# A nanobody against a peptidyl-prolyl isomerase

The nanobody covered a surface combining a hydrophobic pocket, exposed strands and charged loops. Its target was the peptidyl-prolyl cis-trans isomerase of Candidatus Mancarchaeum acidiphilum. All structures and binding effects here were computed, and none was measured.

Target: MIFMKEQNSNTDQKPTTVEEGDEVEVYYTGKLQSGEVFDSNEKSEPLKFKVGSGEIIKGFDDAVRGMKEGESKDVEIEPKDAYGEYSNDLSIKVPLSTFGDSKPVKGMGVETEEGQQGIITDVNDTEATVDFNPPLAGKVLKFNIKVSQVKKN

Starting nanobody: QVQLAESGGGLVQAGGSLRLSCAASGRTLGVGVAGWFRQAPGKERDFVAGIDWNGGSTYYADSVKGRFTITRDNYKNTLYLQMDSLKPEDTAVYYCKGVEQGLSSRPWTFVWGQGTLVTVSS

Structure prediction before any mutation:
Amino acid sequence: MIFMKEQNSNTDQKPTTVEEGDEVEVYYTGKLQSGEVFDSNEKSEPLKFKVGSGEIIKGFDDAVRGMKEGESKDVEIEPKDAYGEYSNDLSIKVPLSTFGDSKPVKGMGVETEEGQQGIITDVNDTEATVDFNPPLAGKVLKFNIKVSQVKKN
Amino acid sequence: QVQLAESGGGLVQAGGSLRLSCAASGRTLGVGVAGWFRQAPGKERDFVAGIDWNGGSTYYADSVKGRFTITRDNYKNTLYLQMDSLKPEDTAVYYCKGVEQGLSSRPWTFVWGQGTLVTVSS
Repeated sequence: MIFMKEQNSNTDQKPTTVEEGDEVEVYYTGKLQSGEVFDSNEKSEPLKFKVGSGEIIKGFDDAVRGMKEGESKDVEIEPKDAYGEYSNDLSIKVPLSTFGDSKPVKGMGVETEEGQQGIITDVNDTEATVDFNPPLAGKVLKFNIKVSQVKKN
Repeated sequence: QVQLAESGGGLVQAGGSLRLSCAASGRTLGVGVAGWFRQAPGKERDFVAGIDWNGGSTYYADSVKGRFTITRDNYKNTLYLQMDSLKPEDTAVYYCKGVEQGLSSRPWTFVWGQGTLVTVSS
């Protein structure tokens, strides 16, 4: 009984470690520093992306590098590597007349003609303040990341 | 992508109550301000109520204060609007609105549901 076992050993060079250019499938749970969950795909489809492509926030992309298929990791991502620092320049006061016949209300979402999206954070007798920052700007994000699959490129 | 699905609309007599639900499919979402809007026939879409996922602050249009209550259930990934003391003027299609900011480098966006009709008869 001669086996083909020696030739099969040549197929064990498949890398399991995440490197730039690889496509990965991951599950994650993201929390604010308070412990409040802001996003998770644990009960859904895995997130698929190509490492280093720029399609995912930098801190998350960096975090998966060097992880092995099947590995879980906890990481803390600073704003500069996530959604950026909060900018006061993106919190803009506008006259109430900007809303025409509509009555602005704190918490109301708005969109400019250019498609920029914001949230009203304050309203007084003459002005409304519209915040155009990303909702997670200035936040430190805590992730648990699980690499479920690595496809070498 | 997040998808939002409203339910709980229907026909109700003035003075009655309804509870609307907005379920987010797939992902757990807990960022920004989510809310309810409504559109009466021939009118623009108007703000009804909002809730800040962080901290839980609530906001209401003057026309619904004291009658409507917005709540959330993070476990069920669901937003609710309890509507009490309904008036014929509350008749509208009610839309859920949320914020999508995933791990993508793309800008965040608002996400809308398909709407649920509420009819309040006199």

Numbering runs sequentially along each chain, without an antibody scheme. Of the binder's three recognition loops, CDR1 ran beside the target's Phe38 to Ser40, while CDR3 put Leu103 into the pocket and Trp108 against the target's Gln117, Ile119 and Pro135. Each candidate carried changes to the binder and was compared with the incumbent, the best design so far.

## CDR1 and the flanks of the pocket

With aspartate in place of Gly30 and asparagine in place of Val31, predicted affinity decreased sharply. Gly30 had formed a backbone hydrogen bond with the target's Phe38, and Val31 had rested against the target's Phe38, Pro135 and Leu136. Polar side chains may suit this nonpolar patch poorly, but no reliable pose remained to inspect.

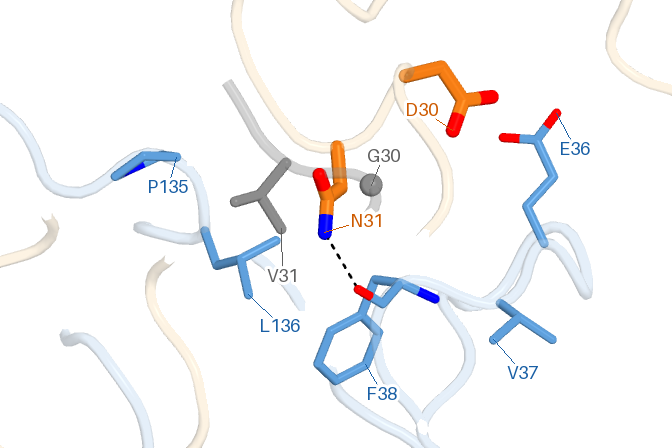
Asn31 and Asp30 near the target's Phe38, Pro135 and Leu136, with old side chains gray, new ones orange and target residues blue. In every panel, a dashed line is a polar contact in that particular model; the discussion ignores those that don't recur across predictions.

Aspartate in place of Asn54, with tyrosine in place of Trp108, came out behind in the prediction. Position 54 stayed at the fringe of the interface. The smaller ring at 108 hydrogen-bonded to the backbone of the target's Gln117 but no longer covered its Gly118, Ile119 or Pro134. The binder's Arg72 also lost a salt bridge to the target's Glu36.

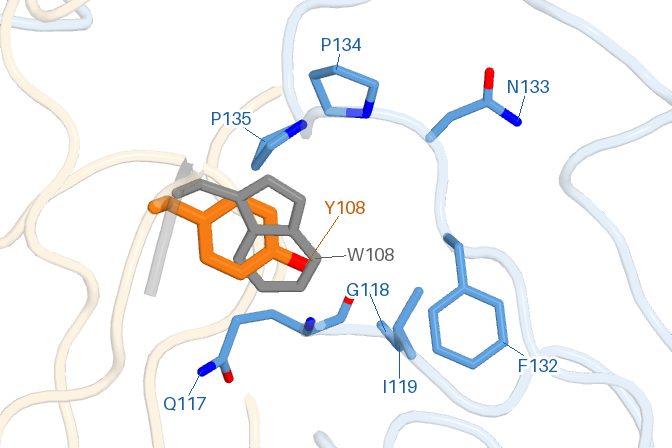
Tyrosine in place of Trp108, beside the target's Gln117, Ile119 and Pro135.

Leucine in place of both Gly26 and Gln101 was predicted to impair binding. Leu26 only grazed the target, while position 101 left the target's Tyr83 for Pro135, and the binder's Phe110 came away from the target's Ile119. Small gains elsewhere apparently did not compensate.

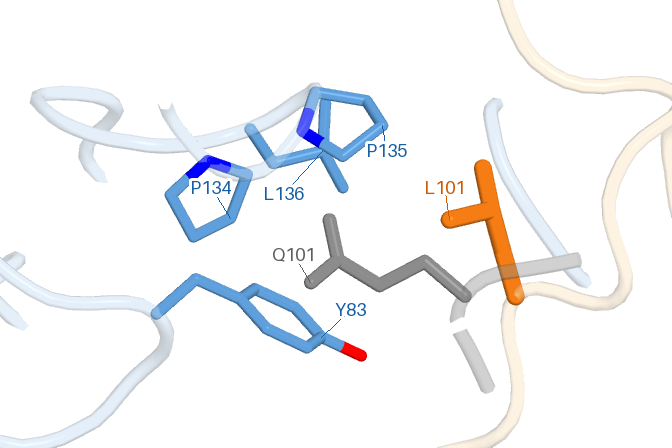
Leucine in place of Gln101, near the target's Tyr83 and Pro135.

Arginine in place of both Gly102 and Pro107 improved predicted binding, and this candidate became the incumbent. The contacts did not readily explain why: Arg102 kept glycine's backbone hydrogen bond to the target's Tyr83, and position 107 still made no lasting contact. The loop seemed to resettle, with the binder's Leu103 now bonding to that tyrosine and its Ser105 releasing the target's Gly54 and Glu55.

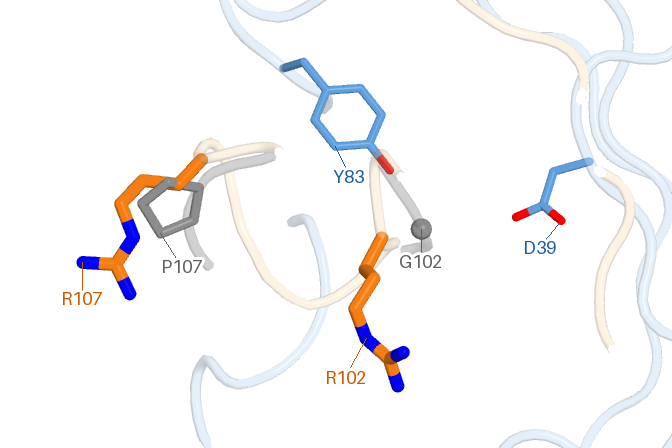
Arginines in place of Gly102 and Pro107, with the target's Asp39 and Tyr83.

## CDR2 and the strand around the target's Gln117

The next candidate put aspartate in place of Asn54, methionine in place of Tyr59, tyrosine in place of Trp108 and serine in place of Thr109. Predicted affinity increased, and all four were carried forward. Asp54 added a salt bridge to the target's Lys139 and a hydrogen bond to its Ser34. Tyr108 bonded to the target's Gln117 and Gly118. Met59 gave up tyrosine's contacts with the target's Lys106 and Gly107, and Ser109 made none. The changes at 54 and 108 had fallen behind earlier, so their value apparently depended on the surrounding sequence.

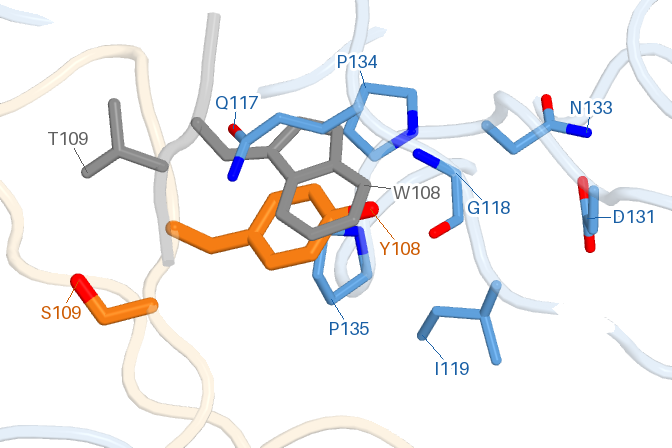
Tyrosine in place of Trp108 and serine in place of Thr109, near the target's Gln117, Gly118 and Ile119.

Asparagine in place of Asp54, with aspartate in place of Arg106, was expected to reduce affinity greatly. Neutral Asn54 lost the links to the target's Lys139 and Ser34. Asp106 lost arginine's hydrogen bond to the backbone of the target's Gly54 and brought negative charge to an already acidic protein. Either change could have been responsible.

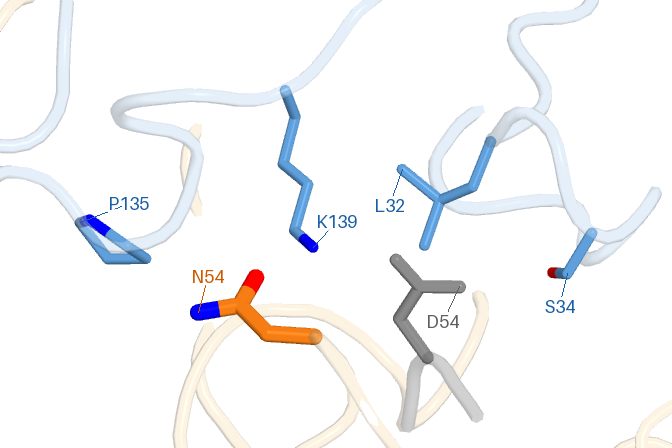
Asparagine in place of Asp54, with the target's Leu32, Ser34 and Lys139.

Predicted binding was also much reduced by alanine in place of Val31, asparagine in place of Asp54, lysine in place of Arg106 and tryptophan in place of Tyr108. Trp108 still lay along the target's Gln117 strand, but Ala31 withdrew from the nonpolar patch and Lys106 only brushed the target's Gly54. As in the preceding candidate, the salt bridge to the target's Lys139 disappeared.

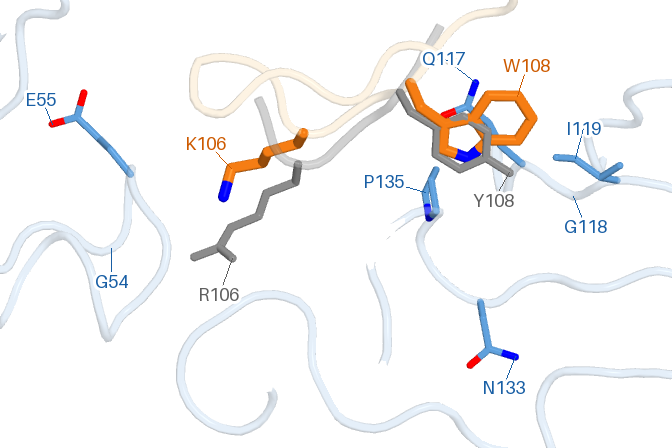
Tryptophan in place of Tyr108 and lysine in place of Arg106, near the target's Gly54, Gln117 and Pro135.

## The pocket and its rim

A candidate with glycine in place of Val31, asparagine in place of Ala34, serine in place of Gly55 and isoleucine in place of Leu103 came out ahead in the prediction, becoming the incumbent. Ile103 filled the pocket against the target's Tyr28, Leu47, Ile57, Phe60 and Phe143. It gave up leucine's contact with the target's Ile56 but paired backbones with Ile57. Asn34 and Ser55 made no lasting contact. Gly31 surrendered valine's packing, perhaps making room for CDR2, where the binder's Trp53 now reached the target's Leu32 and Val37. No single change could be credited.

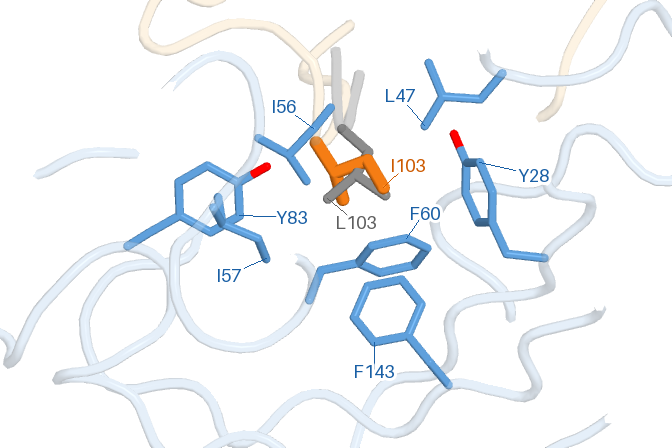
Isoleucine in place of Leu103, among the target's Tyr28, Leu47, Ile57, Phe60 and Phe143.

Aspartate in place of Gly30, with isoleucine in place of each of Arg107, Tyr108 and Phe110, was predicted to impair binding severely. No dependable pose emerged. In the incumbent, Arg107 had formed a salt bridge with the target's Glu111, and both aromatic rings had rested on the target's Ile119. Isoleucine offers neither a charge nor a broad, flat face.

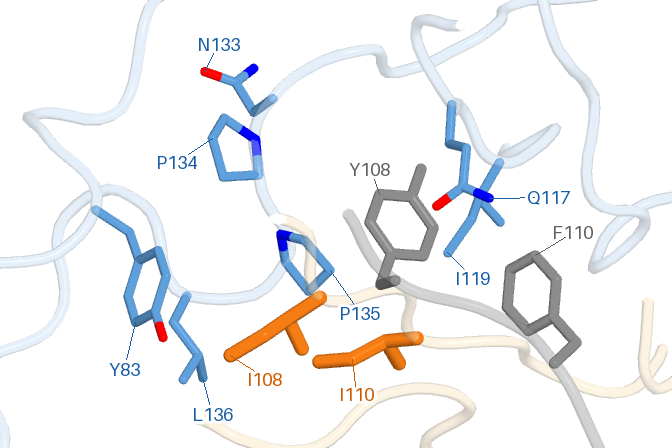
Isoleucines in place of Tyr108 and Phe110, near the target's Gln117, Ile119 and Pro135.

Predicted affinity decreased steeply with tyrosine in place of both Gly32 and Arg102, leucine in place of Ile103 and methionine in place of Tyr108. Leu103 still occupied the pocket, and Met108 kept tyrosine's contacts. However, Tyr102 could not reproduce the salt bridge that Arg102 by now made with the target's Asp39. Tyr32 found no partner, and the binder's Arg27 lost hydrogen bonds to the target's Tyr28 and Ser40. The cost probably arose around the rim.

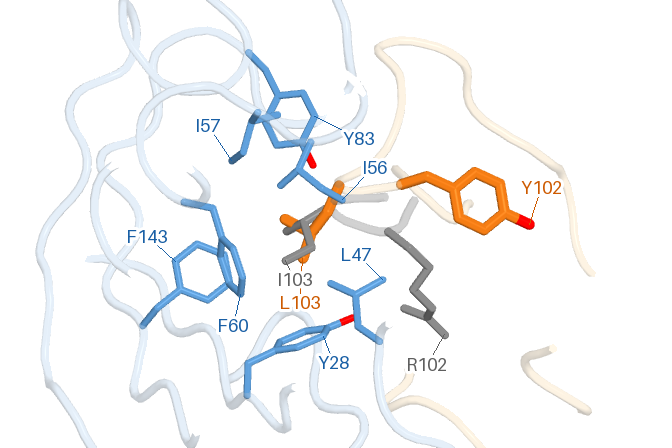
Leucine in place of Ile103 and tyrosine in place of Arg102, with the target's Tyr28, Ile57, Tyr83 and Phe143.

Phenylalanine in place of Arg27, serine in place of Thr28, tyrosine in place of Asp54 and leucine in place of Ile103 came out far behind in the prediction. The binder shifted on the target. Phe27 lost arginine's salt bridge to the target's Asp39, and Tyr54 left the target's Ser34 and Lys139 for its Tyr86. Ser28 gained a hydrogen bond to the target's Glu36 and Leu103 stayed in the pocket, but this apparently could not offset the missing charge pairs.

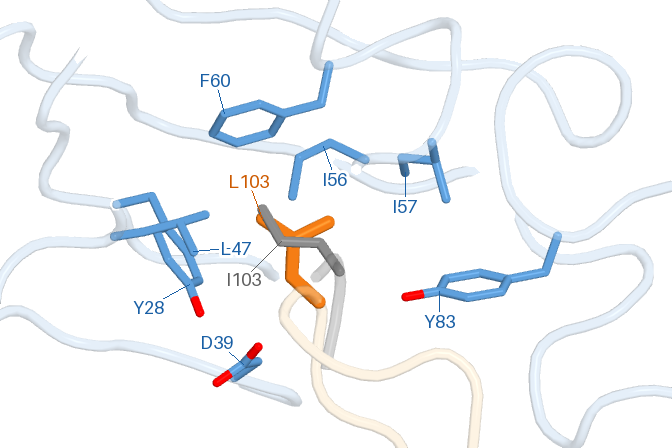
Leucine in place of Ile103, among the target's Tyr28, Leu47, Ile57 and Phe60.

## The charged edges of the interface

Asparagine in place of both Asp54 and Arg107, aspartate in place of Ser105 and lysine in place of Tyr108 greatly reduced predicted binding. The complex could not be modelled with confidence. The changes removed the partners of the target's Lys139 and Glu111, took the ring off its Pro135, and added an acid where serine had lain near its Glu55.

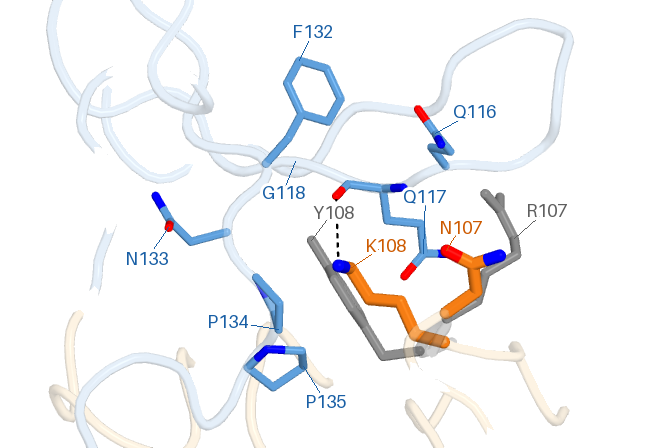
Lysine in place of Tyr108 and asparagine in place of Arg107, near the target's Gln117 and Pro135.

Proline in place of Gly32, glutamate in place of Arg102, serine in place of Ile103 and lysine in place of Arg107 were together expected to reduce affinity markedly. With no trustworthy pose, the reasons could only be inferred. Glu102 would repel the target's Asp39, and small, polar Ser103 would leave the hydrophobic pocket largely empty.

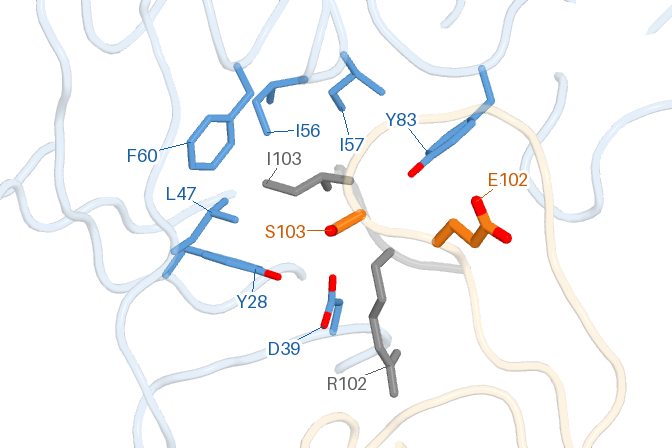
Serine in place of Ile103 and glutamate in place of Arg102, laid onto the incumbent's pose near the target's Tyr28, Asp39 and Phe60.

For tyrosine in place of Gly30, lysine in place of Arg102, threonine in place of Ser104 and glycine in place of Arg107, predicted affinity decreased heavily. The pose was again unresolved. Lys102 preserved the charge and Thr104 altered a marginal contact, but Gly107 could not pair with the target's Glu111. Tyr30 may have crowded the target's Phe38, since every candidate replacing Gly30 lacked a reliable pose.

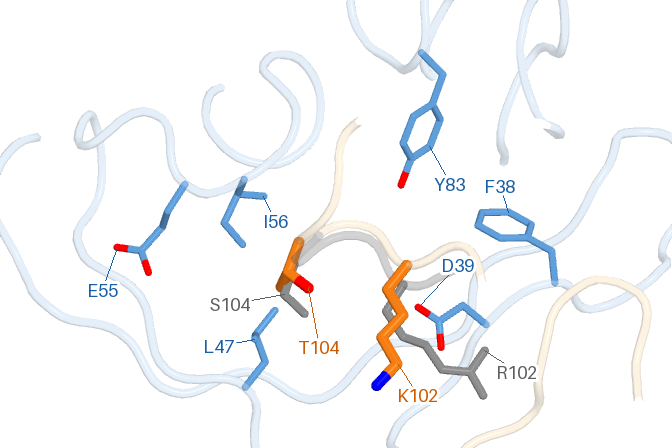
Threonine in place of Ser104 and lysine in place of Arg102, near the target's Asp39, Glu55 and Tyr83.

Glycine in place of both Arg102 and Arg106, leucine in place of Ile103 and tryptophan in place of Tyr108 left predicted binding much reduced. Leu103 and Trp108 still packed into their sites, and Arg106 had made only glancing contact. Gly102 retained the backbone bond to the target's Tyr83 but lost the salt bridge to its Asp39. That loss, with looser CDR2 contacts, plausibly contributed.

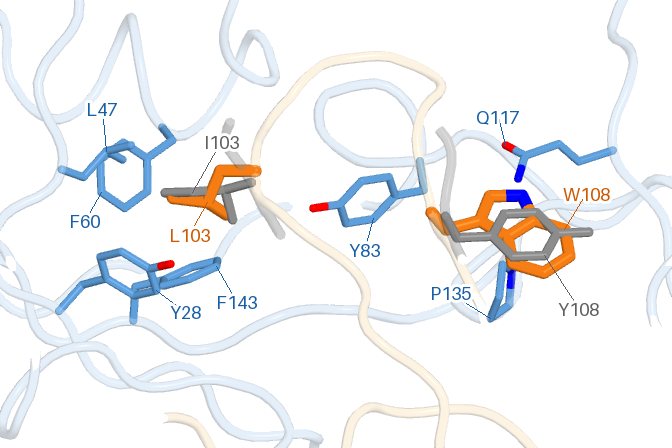
Leucine in place of Ile103 and tryptophan in place of Tyr108, with the target's Tyr28, Phe60, Gln117 and Pro135.

## What the surface asks of a binder

The best design was the candidate that introduced Ile103. It came out far ahead of the starting nanobody in the prediction, with a confidently modelled interface.

Final nanobody: QVQLAESGGGLVQAGGSLRLSCAASGRTLGGGVNGWFRQAPGKERDFVAGIDWDSGSTMYADSVKGRFTITRDNYKNTLYLQMDSLKPEDTAVYYCKGVEQRISSRRYSFVWGQGTLVTVSS

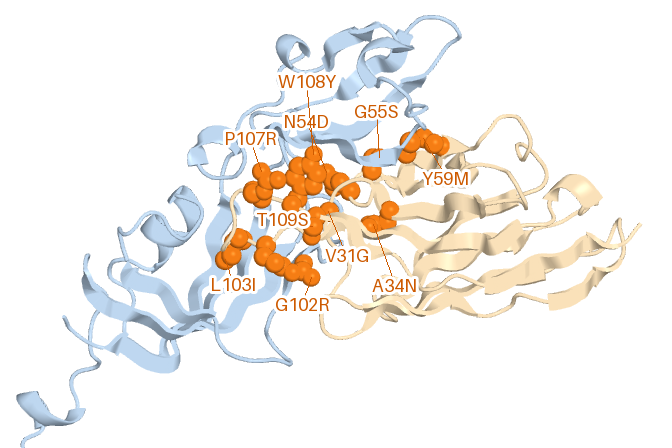
The final complex, with the target pale blue, the binder pale orange and side chains differing from the start as orange spheres.

The predictions favored a branched hydrophobic side chain at binder position 103 for the pocket, and aromatic rings at 108 and 110 over the target's Ile119. Around this core they favored complementary charges: the binder's Arg27 and Arg102 for the target's Asp39, Arg72 for its Glu36, Arg107 for its Glu111, and Asp54 for its Lys139 and Ser34. Glycine was retained at binder positions 30 and 32.

They disfavored removing those charge pairs, adding acids to CDR3, enlarging position 30 or putting a small polar residue in the pocket. Because changes always came in groups, these preferences are firmer for the combination than for any one residue.